A lone proline, flanked by acidic residues, sits in a loop of our target, a phage tail protein from Pseudomonadota. Against this protein we have a 72-residue minibinder, which a script changes one swap at a time. Each variant is compared with the parent, the best design so far. All structures and binding outcomes here are computed predictions, with nothing measured at the bench.

Target sequence: MMKASGKLLYGVQVGDAIHYDYTVTLPVIRHTVNALAATGETFEDPDSAAARMYYRVAVIAEVFESLGTLAKGEITPEILLDGLTDDDMDIIDAELAGLKKKRMQPSGDSKASDAPPSSSEDSGSVQTESKA

Starting binder: MSEKEKEKLKEIRRELRKLLFFVKYLLDRHEYYKAQGEYNSFINDEEYEEFLEIKKELKKMIKELKERIKNQ

Predicted structure:
């Protein structure tokens, strides 16, 4: 079970509560597929800045297992668009990169895999601009 | 055109948009890894060139469907 937990710096406000404690899981291709589908339902132009940001947020929504008292099904791209700061997005991105690095077998050639900032679809796709 | 036919065209356009976003993802991933000197993307250089053309075709098809739905 590849998961990581921690605290956001600013937290995500939903209603009267601010949620800080997160658990995220290793990004997998299902998360990418779901996020791309959700983005395509909302935006027509994949090259627009709004669509690219929505996609990044949608991938992050997919990888949360929990956020404060919010369960997996309660964490949506819209909640994150309204409440997740870019500093906290960077925290989550770094956590995901760390999960990918831990999953990578220590074979003596750690650069042979699809690991650095490419951390899965989240970092190695449209989202790479936040790390590159 | 009928409302049923119009709804079918809207559905087709939505499916084409999903495909367009996936193609964009493949293109962006290839560009990123190539700039890093790594070729660990889902596609190779030949496929990348093919997907560039596919992206252009999808954009055209989506635009044409949008106009058909609007103009009836």
């Amino acid at each position: 079970m590849m998961k990581a937990s921690g605290k956001l710096l600013y937290g995500v406000q939903v209603g009267d509560a601010i949620h800080y404690d997160y658990t995220v899981t290793l990004p997998v291709i299902r998360h990418t597929v779901n996020a791309l589908a959700a983005t395509g339902e909302t935006f027509e132009d994949p090259d627009s800045a709004a669509a690219r940001m929505y996609y990044r947020v949608a991938v992050i929504a997919e990888v949360f297992e929990s956020l404060g008292t919010l369960a997996k099904g309660e964490i949506t791209p819209e909640i994150l668009l309204d409440g997740l700061t870019d500093d906290d997005m960077d925290i989550i991105d770094a956590e995901l990169a760390g999960l990918k690095k831990k999953r990578m077998q220590p074979s003596g050639d750690s650069k042979a895999s699809d690991a650095p900032p490419s951390s899965s679809e989240d970092s190695g796709s449209v989202q790479t601009e936040s790390k590159a | 055109m009928s409302e049923k036919e119009k709804e079918k065209l809207k559905e087709i356009r939505r499916e084409l948009r999903k495909l367009l976003f996936f193609v964009k993802y493949l293109l962006d991933r290839h560009e990123y890894y190539k700039a890093q000197g790594e070729y660990n993307s889902f596609i190779n250089d030949e496929e990348y060139e093919e997907f560039l053309e596919i992206k252009k075709e999808l954009k055209k098809m989506i635009k044409e469907l949008k106009e058909r739905i609007k103009n009836q």

## Variant 1: Phe21Ala

Problem: The starting binder has no reliable pose, so Phe21, in its first helix, has no known partners. What does cutting it back to alanine do?

Solution: Predicted binding is weaker. The pose stays uncertain, leaving no contacts to explain why.

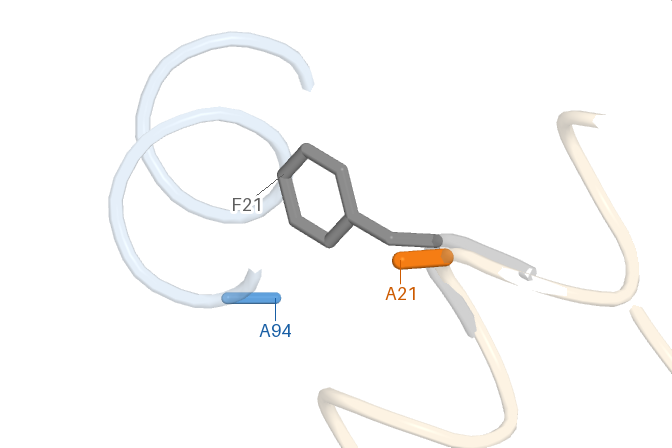
Phe21Ala near target Ala94, with the old binder overlaid on the new pose (old side chain gray, new one orange, target residues blue). Throughout, dashed lines are the polar contacts of just the one model drawn; the description keeps to bonds found in a majority of the models.

## Variant 2: Glu38Asp

Problem: Glu38 lies in a binder loop, also without assignable contacts. Does a shorter acid matter?

Solution: Predicted binding is essentially unchanged, and the binder still finds no definite position. The starting design remains the parent.

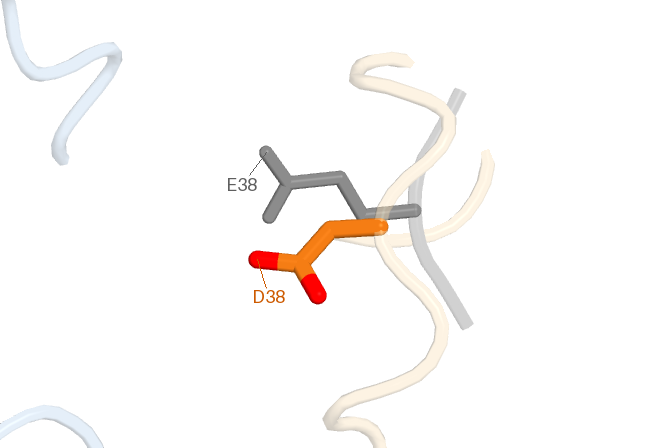
Glu38Asp, with the old binder overlaid on the new pose and no target residue near enough to draw.

## Variant 3: Arg14Leu

Problem: The binder's Arg14, in the first helix, has no known partner either. What if hydrophobic leucine replaces it?

Solution: Predicted binding is stronger, and this becomes the parent. A defined pose appears, with Leu14 against target Glu41. Leucine may suit the nonpolar stem of that glutamate.

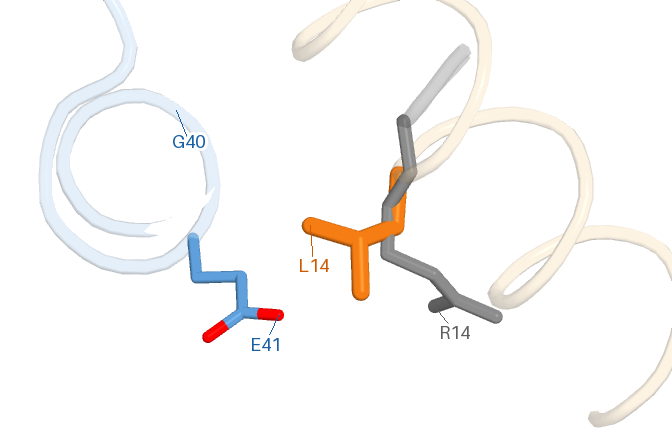
Arg14Leu beside target Gly40 and Glu41.

## Variant 4: Tyr32Trp

Problem: Farther along the binder's first helix, Tyr32 makes no consistent contact. What does tryptophan's larger ring change?

Solution: Predicted binding is about the same, so the parent stays. Trp32 reaches target Gly124, but the pose shifts and binder Phe42 leaves target Ile29. Gain and loss may cancel.

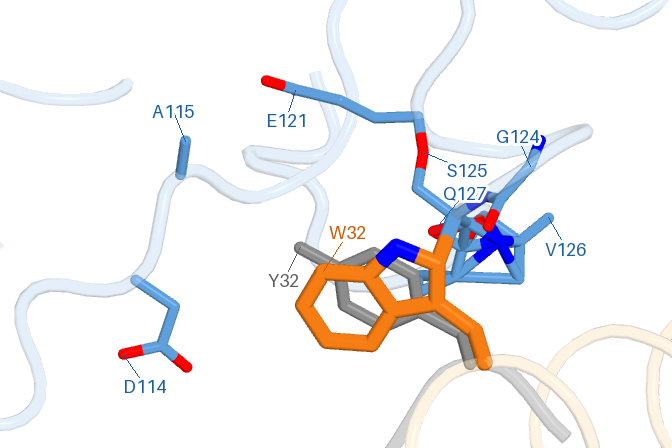
Tyr32Trp with target residues including Gly124, Ser125 and Val126.

## Variant 5: Asp28Asn

Problem: The binder's Asp28, in the first helix, only grazes target Thr128. What happens when a neutral amide replaces its acid?

Solution: The variant is a poorer predicted binder, with no dependable pose. So faint a contact does not explain the loss.

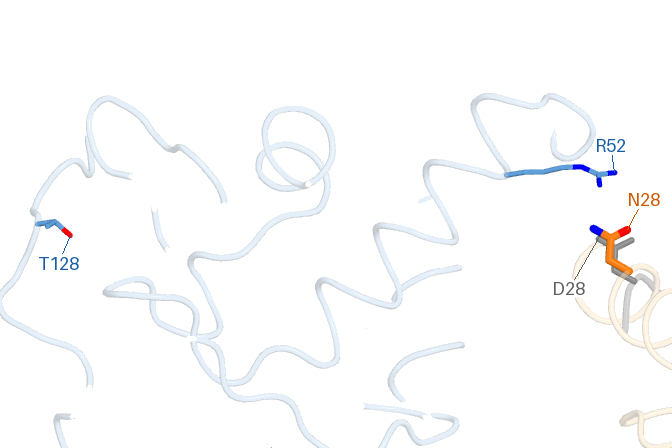
Asp28Asn with target Arg52 and Thr128.

## Variant 6: Tyr25Lys

Problem: The binder's Tyr25, in the first helix, rests on Thr32 and Leu36 of a target helix. How does lysine fare there?

Solution: Predicted binding is much weaker, and the pose becomes uncertain. A flexible, charged chain probably cannot cover this largely nonpolar patch as a ring does.

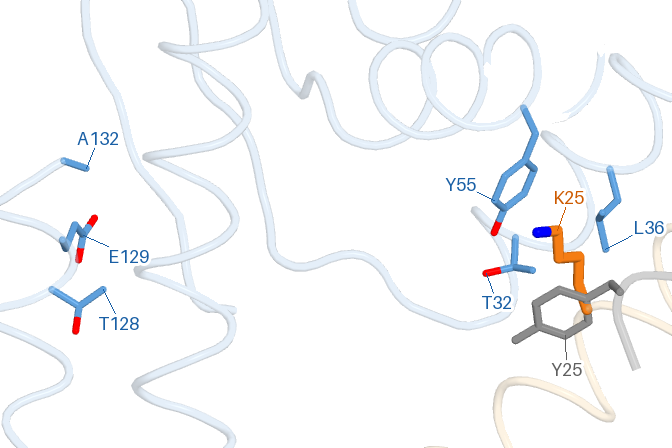
Tyr25Lys with target residues including Thr32, Leu36 and Tyr55.

## Variant 7: Lys24Val

Problem: The binder's Lys24, in the first helix, touches target Pro46 and forms a salt bridge with target Asp47, while lying near the target's positive Arg52. What does valine do?

Solution: It gives a better predicted binder, which becomes the parent. Val24 keeps the Pro46 contact, and binder Asp28 gains a salt bridge to Arg52, though binder Phe21 leaves target Glu44. Relieving the repulsion between like charges plausibly outweighs losing lysine's bridge.

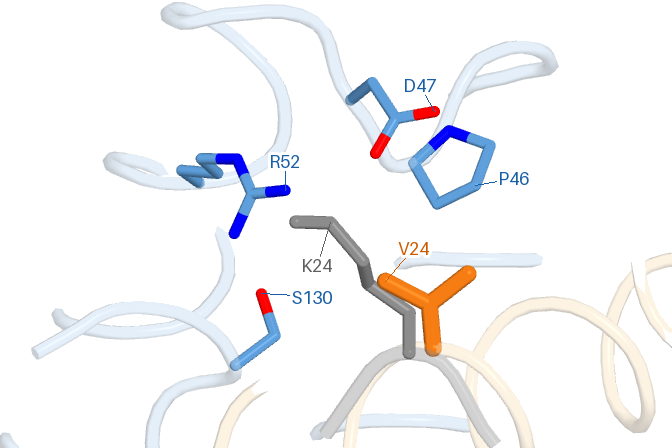
Lys24Val with target Pro46, Asp47, Arg52 and Ser130.

## Variant 8: Gln36Lys

Problem: The binder's Gln36, late in the first helix, has no regular target partner. Does a positive charge make a difference?

Solution: Predicted binding holds level, and the swap is not kept. Lysine finds no lasting partner either, suggesting this position lies outside the interface.

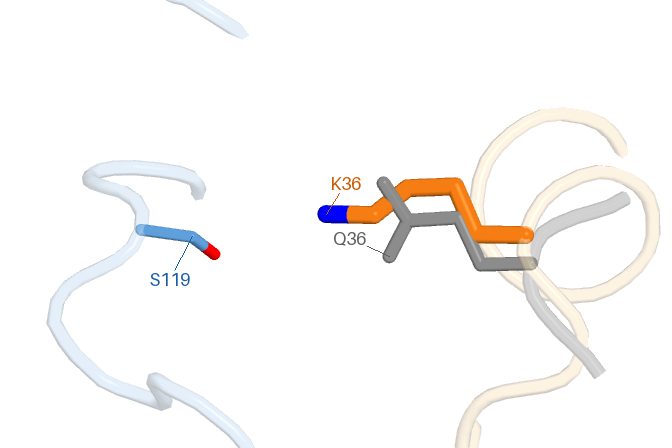
Gln36Lys near target Ser119, with the old binder overlaid on the new pose.

## Variant 9: Tyr25Glu

Problem: Binder Tyr25 still lies against target Thr32 and Leu36. What about negatively charged glutamate?

Solution: This is a far poorer predicted binder, without a settled pose. Both charges have now fared badly, which points to the missing ring more than the sign of the charge.

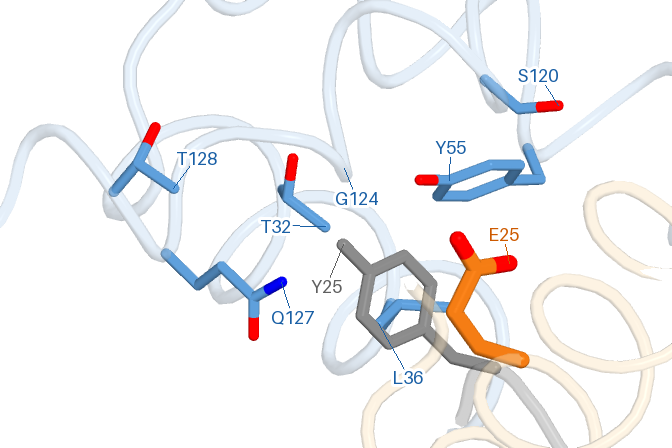
Tyr25Glu with target residues including Thr32, Leu36 and Tyr55.

## Variant 10: Phe21Leu

Problem: Binder Phe21 now nestles against target Thr39, Gly40, Phe43, Pro46 and Ala51. How does leucine, a smaller hydrophobic residue, compare?

Solution: Predicted binding is far weaker, and no reliable pose remains. Branched leucine may be unable to mimic a flat ring in this space.

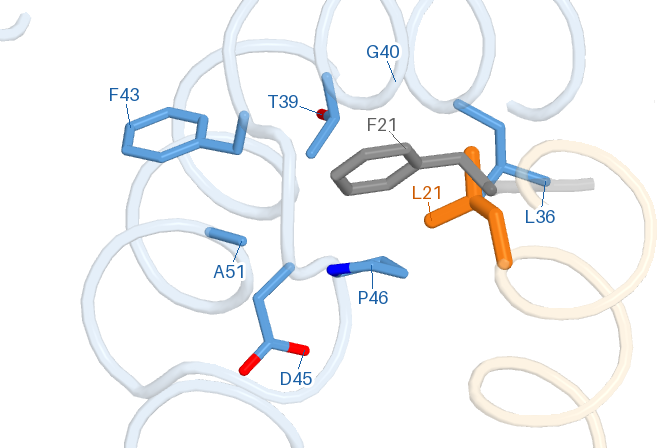
Phe21Leu amid target residues including Thr39, Gly40, Phe43, Pro46 and Ala51.

## Variant 11: Val24Ile

Problem: Binder Val24 sits against target Pro46. What does isoleucine's one extra carbon do?

Solution: It makes predicted binding much weaker and leaves the pose unresolved. Space beside the proline may be tight for a larger branched residue, though no contacts confirm this.

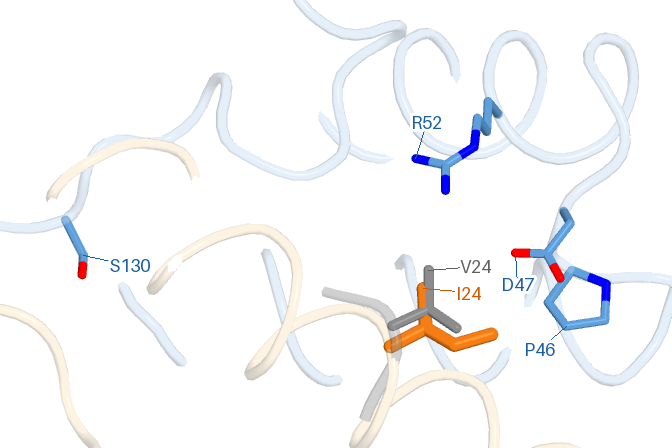
Val24Ile with target Pro46, Asp47, Arg52 and Ser130.

## Variant 12: Tyr25His

Problem: What if histidine takes the place of binder Tyr25 on target Thr32 and Leu36?

Solution: Predicted binding is comparable, and the parent keeps tyrosine. His25 touches the same two residues, supporting the idea that a flat aromatic ring is what counts here.

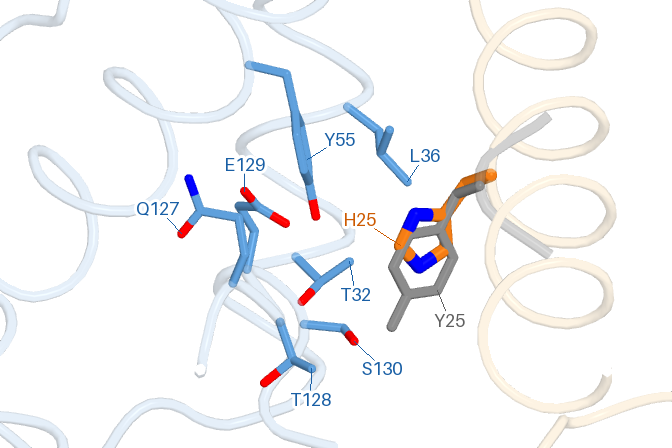
Tyr25His with target residues including Thr32, Leu36 and Tyr55.

## Variant 13: Asp28Asn

Problem: In the present parent, binder Asp28 forms a salt bridge with target Arg52. What does asparagine do in this setting?

Solution: Predicted binding scarcely changes, and aspartate stays. The pose shifts and Asn28 only brushes Arg52, so the bridge appears dispensable in this parent.

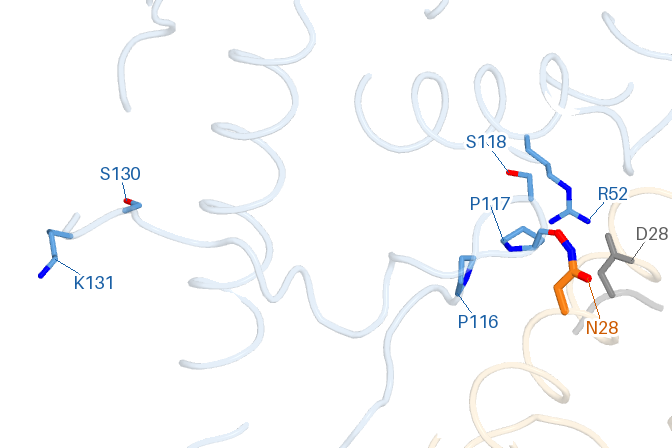
Asp28Asn with target residues including Arg52, Ser130 and Lys131.

## Variant 14: Leu14Lys

Problem: Binder Leu14 leans on target Glu41. How does lysine fare next to that acid?

Solution: Predicted binding is weaker. Lys14 keeps the contact and adds a salt bridge, but the pose shifts and binder Arg17 loses target Phe43. Leucine has now outdone both arginine and lysine, perhaps because a compact nonpolar residue seats the helix better.

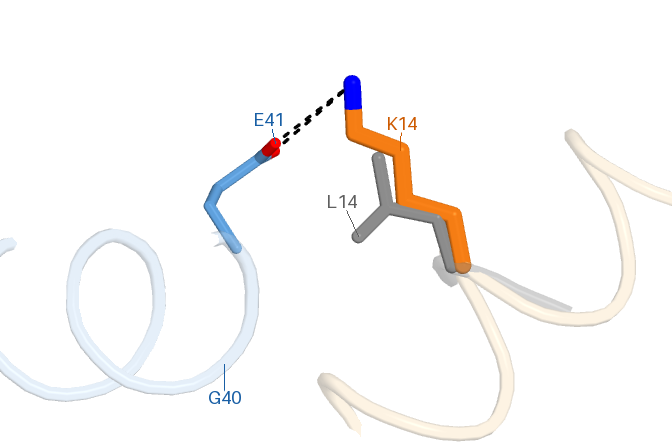
Leu14Lys beside target Gly40 and Glu41.

## Variant 15: Lys18Trp

Problem: The binder's Lys18, in the first helix, lies along target Glu41 and pairs with its charge. What does tryptophan do?

Solution: The result is a much poorer predicted binder with no clear pose. The lost salt bridge, the added bulk or both could be responsible.

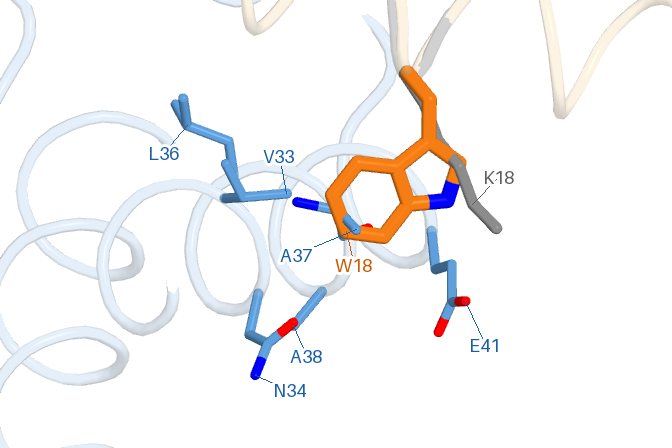
Lys18Trp overlaid on the parent's pose, near target residues including Leu36, Ala37 and Glu41.

## Variant 16: Tyr25Asn

Problem: How does small, neutral asparagine compare with binder Tyr25 against target Thr32 and Leu36?

Solution: Predicted binding is far weaker, and the binder loses its defined placement. Since asparagine adds no charge, the absent ring again seems the likeliest cause.

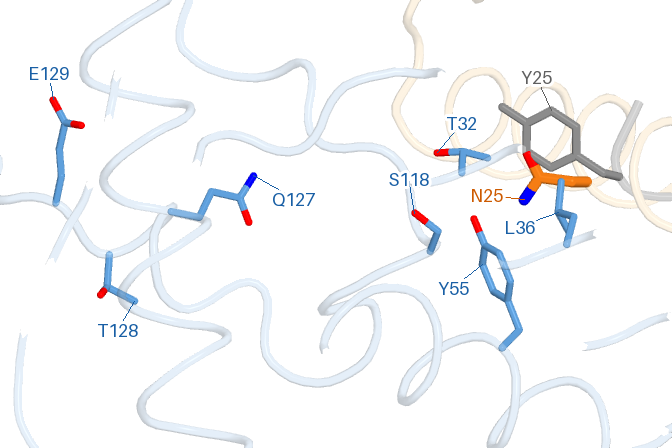
Tyr25Asn with target residues including Thr32, Leu36 and Tyr55.

## Variant 17: Lys59Tyr

Problem: From the binder's second helix, Lys59 forms a salt bridge with target Asp47. What happens with tyrosine?

Solution: Predicted binding is about equal, so lysine stays. Tyr59 hydrogen-bonds to target Asp45 and Asp47 and touches the Pro46 between them, which apparently offsets the lost bridge.

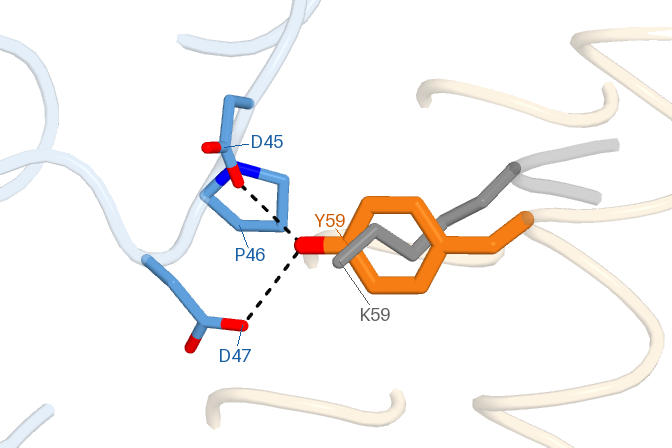
Lys59Tyr with target Asp45, Pro46 and Asp47.

## Variant 18: Phe21Ala

Problem: With Leu14 and Val24 in the parent, binder Phe21 contacts target Thr39, Gly40, Phe43, Pro46 and Ala51. What does alanine do now?

Solution: Predicted binding is much stronger, and this becomes the parent. The pose shifts, placing Ala21 against target Leu36 and Pro46. Binder Lys18 gains target Gly40, binder Tyr25 gains target Tyr55, and binder Val24 moves from target Pro46 to Asp47. Meanwhile, binder Arg17 leaves target Phe43, and binder Lys66 loses its salt bridge to target Glu44.

A methyl group may let the helix settle in a way that neither phenylalanine nor leucine allows. The same swap hurt the starting design, so its benefit seems to depend on one or both earlier swaps.

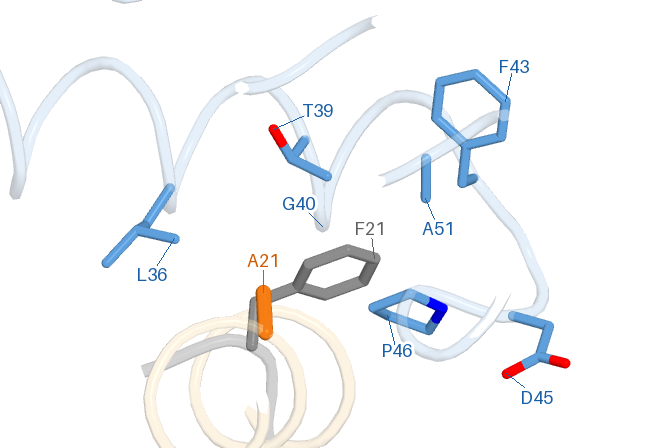
Phe21Ala with target residues including Leu36, Gly40, Phe43 and Pro46.

## Variant 19: Lys59Tyr

Problem: In the new parent, binder Lys59 both rests on target Asp47 and pairs with its charge. How does tyrosine fare here?

Solution: Predicted binding is much weaker. The pose shifts and Tyr59 finds no consistent contact. This time, it seems, nothing compensates for the lost salt bridge.

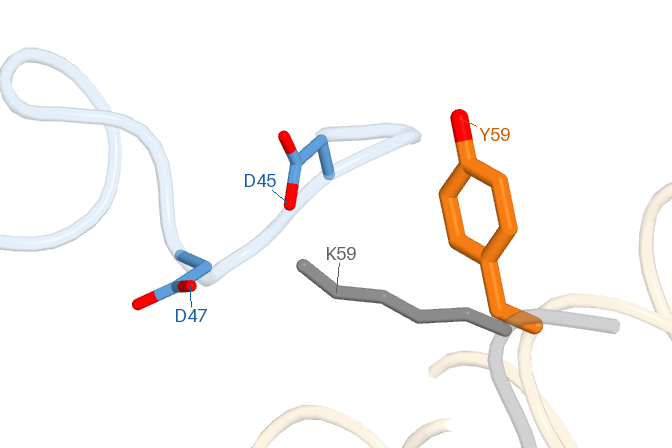
Lys59Tyr with target Asp45 and Asp47.

## What this target wants

The best design is variant 18, carrying Arg14Leu, Lys24Val and Phe21Ala. It is a far better predicted binder than the start, with a confidently modelled interface.

Final binder: MSEKEKEKLKEIRLELRKLLAFVVYLLDRHEYYKAQGEYNSFINDEEYEEFLEIKKELKKMIKELKERIKNQ

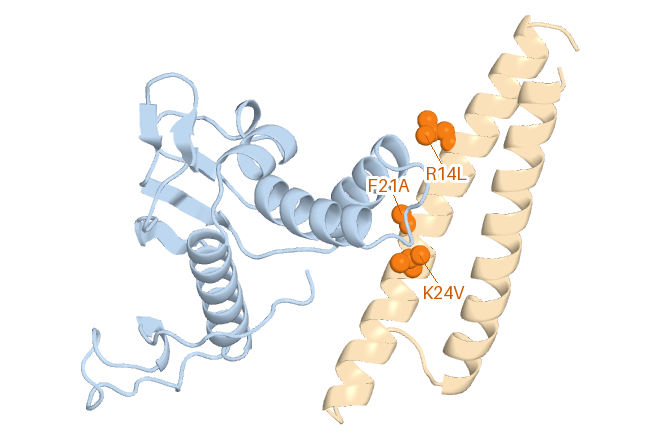
The final complex, with the target pale blue, the binder pale orange and the side chains that differ from the start as orange spheres.

The predictions favor one helix laid across the target's Leu36, Gly40 and Pro46. At its center, the binder does best with tiny alanine at 21, compact valine at 24 and an aromatic ring at 25, where histidine matches tyrosine in an earlier parent. Leucine is preferred at 14. Binder Leu20 and Phe22 add nonpolar contacts, though neither is tested.

Around this center, the models pair positive binder residues with the target's acids: Arg13 and Arg17 with Glu44, Lys18 with Glu41, and Lys55 and Lys59 with Asp47. Swaps probe only Lys18 and Lys59, and support keeping both. The bridge from binder Asp28 to target Arg52 looks less important.

The predictions disfavor a positive charge at binder position 14 or 24, tryptophan at 18, leucine at 21, isoleucine at 24 and loss of the ring at 25. They also favor retesting swaps as the design changes, since Phe21Ala, Asp28Asn and Lys59Tyr each fare differently in different parents.